Side-chain replacements in a minibinder for a DUF4253 protein

A tryptophan on a beta strand, accompanied by nonpolar side chains from nearby helices, marks the binding site on this target, a DUF4253 domain-containing protein from the Terrabacteria group. All structures and binding changes described here are computed, and none has been checked by measurement.

Target sequence: MREISDAQRLVLDLMRHGNFNQFDGDAVADDLMQHSDLWIACWFGDHSMPLRSLANLSLYGSIHGDSLYVLTTEENWESLVSLAESWEYDEIYAVFQNSDTVLLIAGDETYTTDPETKQELENSMGYALETLSEDLNIPALVLLQIWWD

Starting binder, 71 residues: MKESVRELMKRNLEILRRGVESGSDEDLDAAAAASNQIIILSNISPGDIDQDDIDEFIELYEELLEQLRRR

Backbone model:
């Protein structure tokens, strides 16, 4: 089990205040902390400004957020999707450093979807996956957007 | 050669600090992106990052959230 930094722990603690529709921030944060070997970093927000949604959750209580972003690897991303099955998400988008393919997981099905989604998620993170991989010396990055309607 | 994790952390902290100090929309947006990078870096190589830098991030992050709320 990998040690979680104080910075990441702060984000998870703020996420615990999220409770809307089927999203249970305490349960999700607990699972992420217990399975820290499966992911590199995670943050909560919406598709356009992750931090602004988190700020609203921490300051105003129960407001609608929409997404958990999880940075992981080709080795671990499927295990993360399996972990998330208990979180009752509506959709997961998976984007890959080494491919333009974007996967959409909804219900029991996996689809290939709009390749432009990869750049949209990279813009939301503030970094292209290839650049991040080079800077961190970690090959084969995968970014998941886990979305609750 | 690539910047070290430690140097990347300090650069992103500078961007975050600038956004909090400036308060302009553009600098706050850059600070938000830098905060995501700090979270990533802090988990990848905790041994390569000064704890003082992480402590500064935590203080600046709370101020960033407050300024984003006020926008």
């Amino acid at each position: 089990m990998r040690e979680i930094s104080d910075a990441q722990r702060l984000v998870l603690d703020l996420m615990r205040h999220g409770n809307f529709n089927q999203f249970d921030g305490d349960a999700v944060a607990d699972d992420l902390m217990q399975h820290s070997d499966l992911w590199i970093a995670c943050w909560f927000g919406d598709h356009s400004m992750p931090l602004r949604s988190l700020a609203n959750l921490s300051l105003y209580g129960s407001i609608h957020g929409d997404s958990l972003y999880v940075l992981t690897t080709e080795e671990n991303w499927e295990s993360l999707v399996s972990l998330a099955e208990s979180w009752e998400y509506d959709e997961i988008y998976a984007v890959f450093q080494n491919s333009d393919t974007v996967l959409l997981i909804a219900g029991d099905e996996t689809y290939t979807t709009d390749p432009e989604t990869k750049q949209e998620l990279e813009n939301s993170m503030g970094y292209a996956l290839e650049t991040l991989s080079e800077d961190l010396n970690i090959p084969a990055l995968v970014l998941l957007q886990i979305w609750w309607d | 050669m690539k910047e070290s994790v430690r140097e990347l952390m300090k650069r992103n902290l500078e961007i975050l600090r600038r956004g909090v100090e400036s308060g302009s929309d553009e600098d706050l947006d850059a600070a938000a992106a830098a905060s995501n990078q700090i979270i990533i870096l802090s988990n990848i190589s905790p041994g390569d990052i000064d704890q003082d830098d992480i402590d500064e991030f935590i203080e600046l992050y709370e101020e960033l959230l407050e300024q984003l709320r006020r926008r």

The binder's second helix sets Asn36 and Ile40 against that tryptophan, Trp43, while its third helix runs along the target's Ala7, Leu10 and Leu14. Each variant is built from and compared with the parent, meaning the best design so far. Replacements always refer to the binder.

1. With p.Ile39Glu introduced, predicted affinity for the target falls sharply. In the parent, Ile39 on helix 2 rests against the target's Gln8 and Val11, whereas the variant has no reliable bound arrangement. The likely cost is placing a carboxylate, which prefers water, against a nonpolar valine.

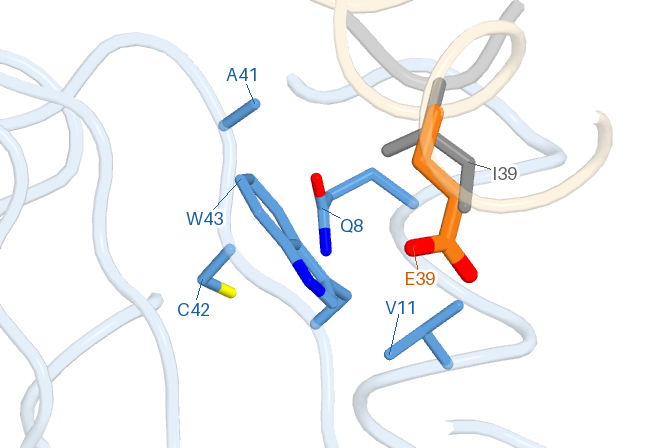
The p.Ile39Glu site, with the old side chain in gray, the new one in orange, and target residues including Gln8, Val11 and Trp43 in blue. In every panel, a dashed line is a polar contact in that particular model; the text goes by what most predictions agree on, which may be fewer bonds.

2. Relative to the parent, p.Ile39Val/p.Asn43Asp greatly lowers computed affinity. Asn43, also on helix 2, hydrogen-bonds to the target's Ser5 and Gln8 and to the backbone of its Ser5 and Ile40. Aspartate lacks the amide's donor group, and valine shortens the neighboring nonpolar contact. Either could explain why the binder's placement becomes uncertain.

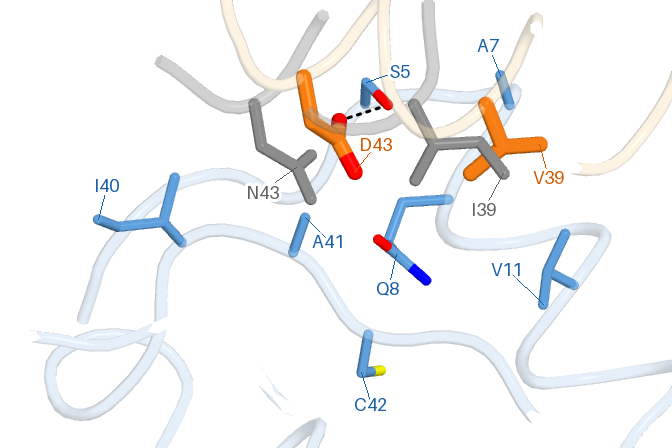
The p.Ile39Val/p.Asn43Asp pair with target residues Ser5, Gln8, Val11 and Ile40.

3. Adding p.Asn43Leu/p.Ile58Asp/p.Leu68Phe is expected to make binding much weaker. Leucine cannot supply Asn43's side-chain hydrogen bonds. On helix 3, Ile58 lies against the target's Asp6 and Leu10, so aspartate there may be repelled, while phenylalanine adds bulk where Leu68 meets target Leu51. No dependable complex emerges to separate these effects.

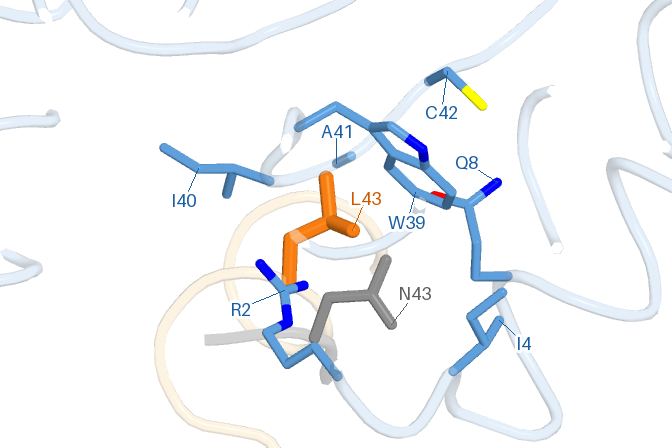
The p.Asn43Leu replacement, overlaid on the parent's pose, near target Gln8, Trp39 and Ile40.

4. With p.Glu3Leu/p.Gln37Ser/p.Asn43Glu in place, modelled affinity drops steeply. The binder's loop residue Glu3 only grazes target Asp135, but Gln37 hydrogen-bonds to the backbone of target Met125 and leans on Tyr127. Serine may be too short for that job, and glutamate puts a charge into Asn43's hydrogen-bond network. The new contacts cannot be assigned reliably.

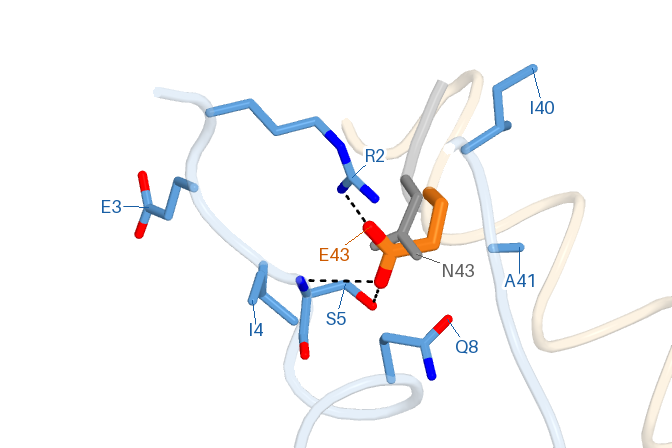
The p.Asn43Glu replacement among target Arg2, Ser5, Gln8 and Ile40.

5. Against the parent, p.Leu8Lys/p.Ala33Glu keeps predicted affinity near baseline. Leu8 on helix 1 brushes the target's Tyr127 and Asp135, and lysine retains only the latter touch. On helix 2, glutamate turns Ala33's faint contact with target Gly126 into firmer packing, without evident benefit. The starting design remains the parent.

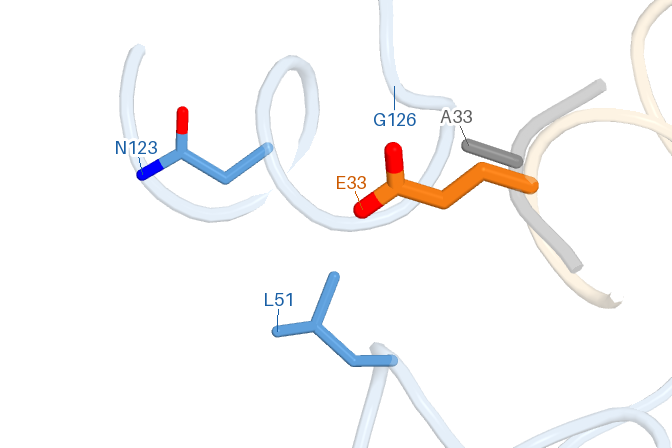
The p.Ala33Glu replacement with target Leu51, Asn123 and Gly126.

6. Adding p.Lys2Tyr/p.Asn43Trp is predicted to weaken binding severely. The binder's Lys2 hydrogen-bonds from a loop to the backbone of target Glu134, which tyrosine may not manage. Tryptophan could also be too bulky for the space Asn43 occupies, though the variant yields no trustworthy complex in which to check.

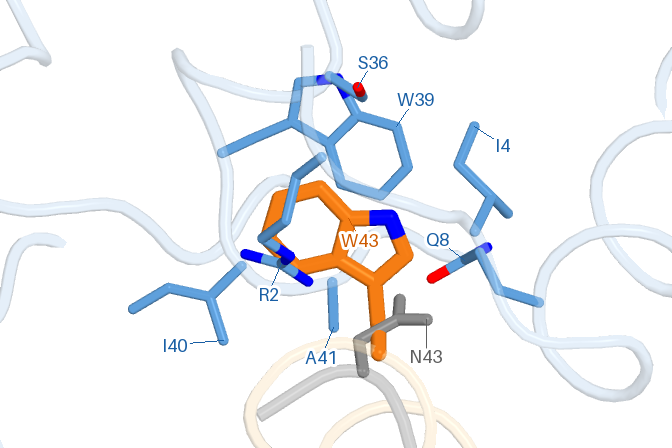
The p.Asn43Trp replacement, superimposed on the parent's pose, beside target Ile4, Gln8 and Trp39.

7. With p.Ser24Thr/p.Asn43Met introduced, predicted affinity rises, and this variant becomes the parent. Met43 trades asparagine's polar network for packing against the target's Ile4, Ser5, Gln8, Trp39 and Ala41, plus a backbone hydrogen bond with Arg2. Its flexible, nonpolar chain probably suits this partly greasy pocket. Loop position 24 makes no lasting target contact with either side chain, so methionine is the likelier contributor, although it is not tested alone. Elsewhere, binder Gln37 shifts its hydrogen bond from the backbone of target Met125 to that of Gly126, and binder Lys2 loses its bond to target Glu134.

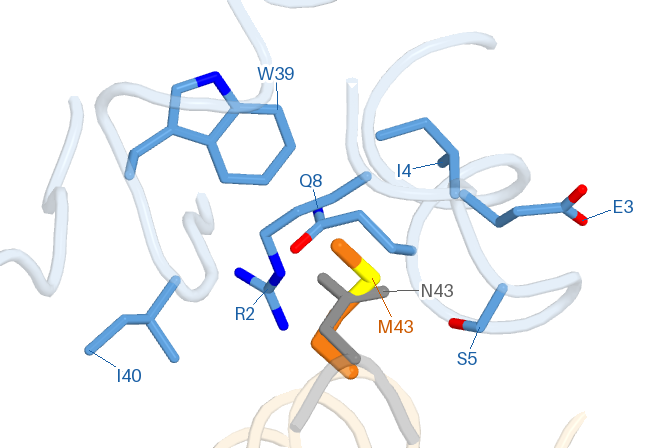
The p.Asn43Met replacement among target Arg2, Ile4, Ser5, Gln8 and Trp39.

8. Compared with the new parent, p.Ala33Arg sharply lowers computed affinity. Ala33 only skims the target's Met125 and Gly126, yet arginine leaves the binder without a convincing fit. Since glutamate is tolerated here in variant 5, the trouble may be arginine's greater reach or positive charge.

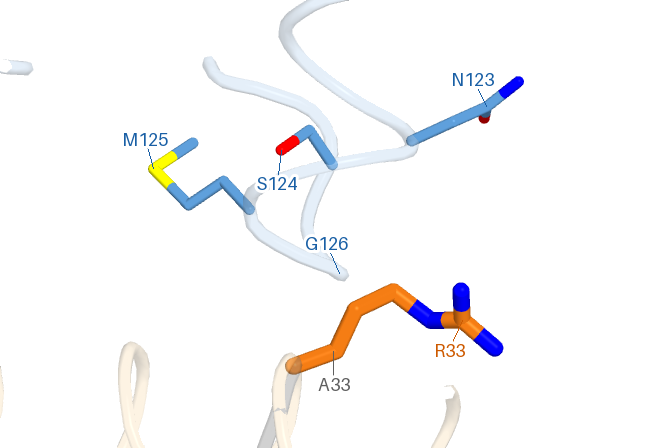
The p.Ala33Arg replacement, laid onto the parent's pose, alongside target Asn123 through Gly126.

9. Adding p.Ala32Arg is expected to make binding far weaker. Ala32 on helix 2 tucks its methyl group against target Leu51. A long, charged side chain probably cannot fit this close nonpolar contact, and the modelled binder finds no definite position.

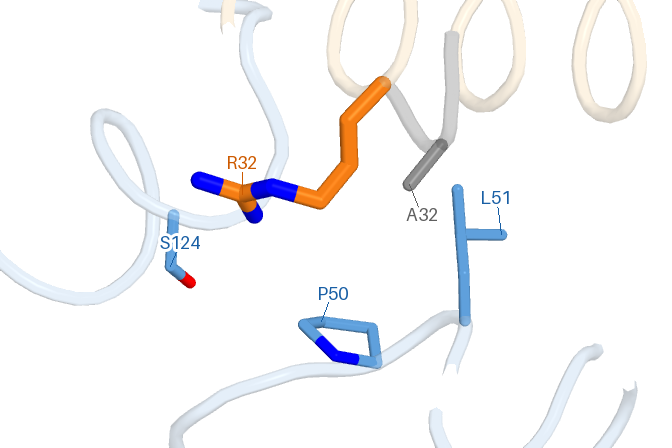
The p.Ala32Arg replacement with target Pro50, Leu51 and Ser124.

10. With p.Ile39Asp/p.Ile58Tyr/p.Leu68Glu introduced, modelled affinity plunges. Aspartate brings a charge to Ile39's contact with target Gln8 and Val11, echoing variant 1. Tyrosine may crowd the target's Asp6 and Leu10, and glutamate replaces a leucine lightly touching target Leu51. The resulting complex is uncertain, and all three could contribute.

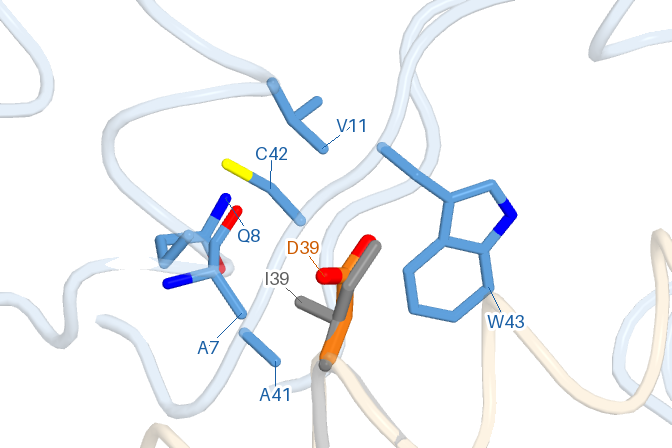
The p.Ile39Asp replacement, overlaid on the parent's pose, near target Gln8, Val11 and Trp43.

11. With the parent as baseline, p.Gln37Leu/p.Met43Gly/p.Leu65Ala greatly reduces predicted affinity. Glycine removes Met43's pocket-filling side chain and tends to loosen helices. Leucine cannot reproduce Gln37's hydrogen bond to target Gly126, and alanine trims Leu65, which just reaches target Leu14. These losses together may explain why no credible bound structure appears.

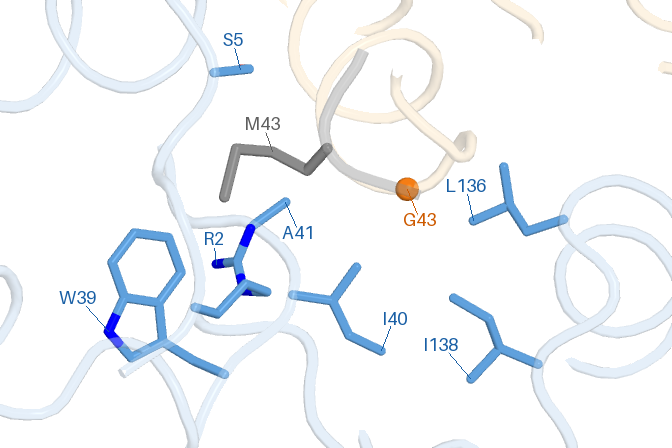
The p.Met43Gly replacement with target Arg2, Ser5, Trp39 and Ala41.

12. Adding p.Met43Thr/p.Ile44Met/p.Glu62Leu is predicted to weaken binding. Thr43 packs only against target Ile40, giving up methionine's broad contact, which seems the likeliest cause. Met44 keeps isoleucine's target partners, Ile40, Leu136 and Ile138, and position 62 stays at the fringe of target Leu10. Binder Lys2 regains its bond to target Glu134 but loses packing with Asp135, while binder Leu41 loses packing with target Leu136.

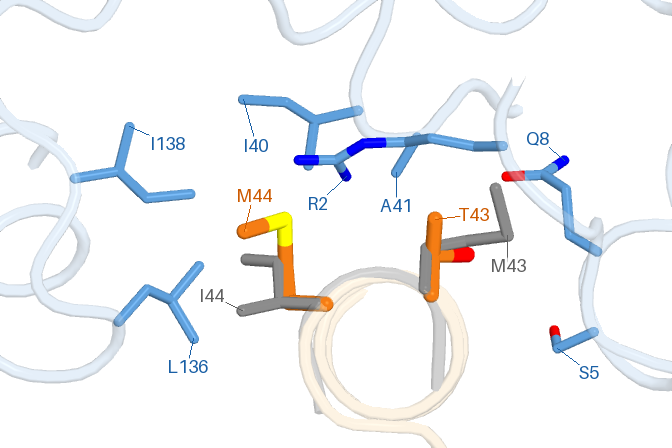
The p.Met43Thr/p.Ile44Met pair with target Gln8, Ile40, Leu136 and Ile138.

13. With p.Asp29Glu introduced, computed affinity rises, and the replacement is carried forward. Neither side chain at this helix 2 position holds a consistent contact with the target, so the contacts do not explain the gain. Glutamate keeps the charge and generally favors helices more than aspartate does, which might steady the binder.

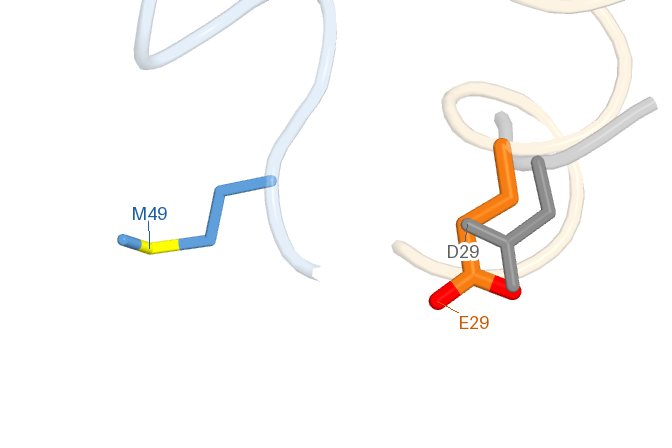
The p.Asp29Glu replacement with target Met49.

14. Relative to this parent, p.Ala32Arg/p.Ala33Arg lowers predicted affinity drastically. The alanines make glancing contact with target Leu51 and Met125, respectively, and the double variant cannot be placed with confidence. Each arginine is already unfavorable alone, suggesting that this stretch of helix 2 has little room for long, positive side chains.

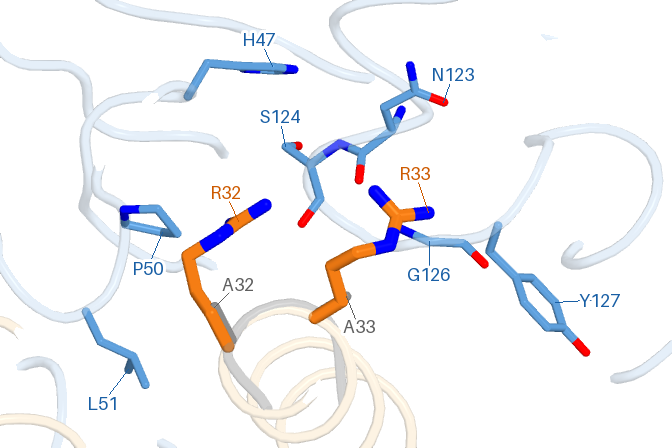
The p.Ala32Arg/p.Ala33Arg pair, superimposed on the parent's pose, near target Leu51, Ser124 and Gly126.

15. Adding p.Asp50Pro/p.Ile54Val/p.Glu62Arg is expected to tighten binding, and all three pass into the parent. Local contacts offer little explanation. Loop position 50 has no stable target partner before or after, while on helix 3, position 54 still brushes target Asp6 and Ala7, and position 62 target Leu10. Farther along, binder Leu64 gains packing against target Leu51. Proline might stiffen the loop and help seat the helix, but no single replacement can be credited.

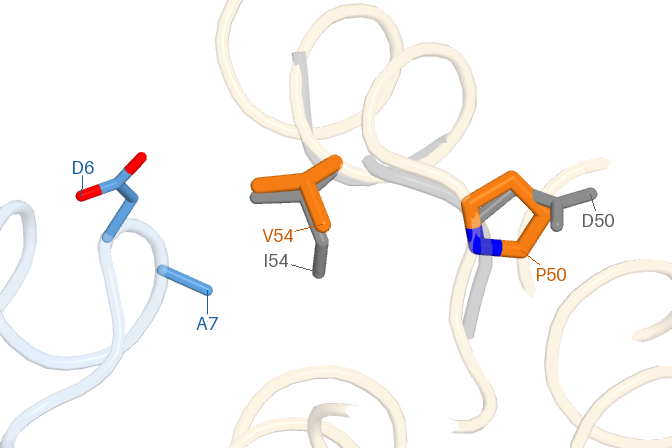
The p.Asp50Pro/p.Ile54Val replacements with target Asp6 and Ala7.

16. With p.Asn36Ile/p.Ile39Gln/p.Ile44Val introduced, predicted affinity falls a long way. The parent's Asn36 lies against target Trp43 and hydrogen-bonds to the backbone of Ser124, a bond isoleucine's side chain cannot make. Glutamine puts a polar group beside target Val11, and valine shortens Ile44's reach toward target Leu136 and Ile138. Any of these could account for the poorly defined complex.

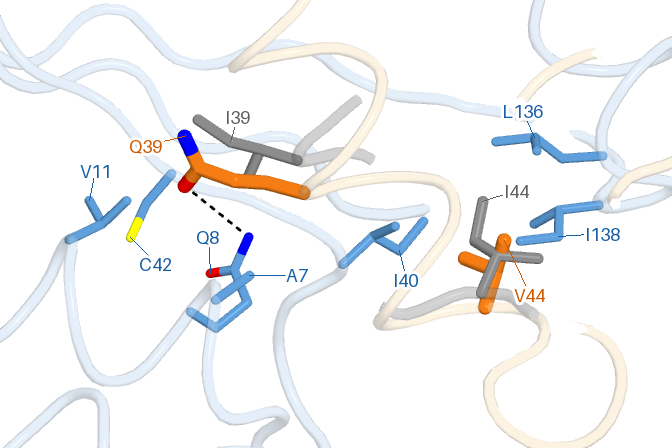
The p.Ile39Gln/p.Ile44Val replacements with target Gln8, Val11, Leu136 and Ile138.

The best design overall is variant 15, carrying p.Ser24Thr/p.Asp29Glu/p.Asn43Met/p.Asp50Pro/p.Ile54Val/p.Glu62Arg. Its interface is modelled with confidence, and its predicted binding is far better than the starting design's.

Final sequence: MKESVRELMKRNLEILRRGVESGTDEDLEAAAAASNQIIILSMISPGDIPQDDVDEFIELYRELLEQLRRR

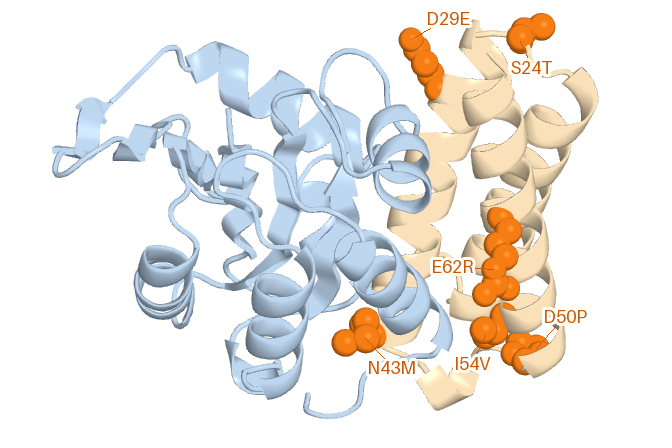
The whole final complex, with the target in pale blue, the binder in pale orange and side chains that differ from the start as orange spheres.

Against this target, the predictions favor a largely nonpolar face on helix 2. Binder Ile39 covers target Val11, binder Ile40 meets target Trp43, Leu71 and Met125, and binder Leu41 and Ile44 reach target Leu136. Flexible methionine appears best suited to position 43, beside target Trp39, although every replacement there comes with others. The binder's Asn36, Gln37 and Ser42 add hydrogen bonds, the first two to the target backbone from Ser124 to Gly126.

On helix 3, the favored design lays Phe57, Ile58 and Tyr61 along the target helix bearing Ala7 and Leu10, and gathers Leu64, Leu65 and Leu68 around target Leu51. Changes away from direct contact, such as binder Glu29, can also help.

The clearest things to avoid in the binder are glutamate at 39 and arginine at 32 or 33, each predicted to be very damaging alone. Other polar residues at 39, and acidic, very small or very bulky residues at 43, also look unfavorable, though that evidence comes only from combined replacements.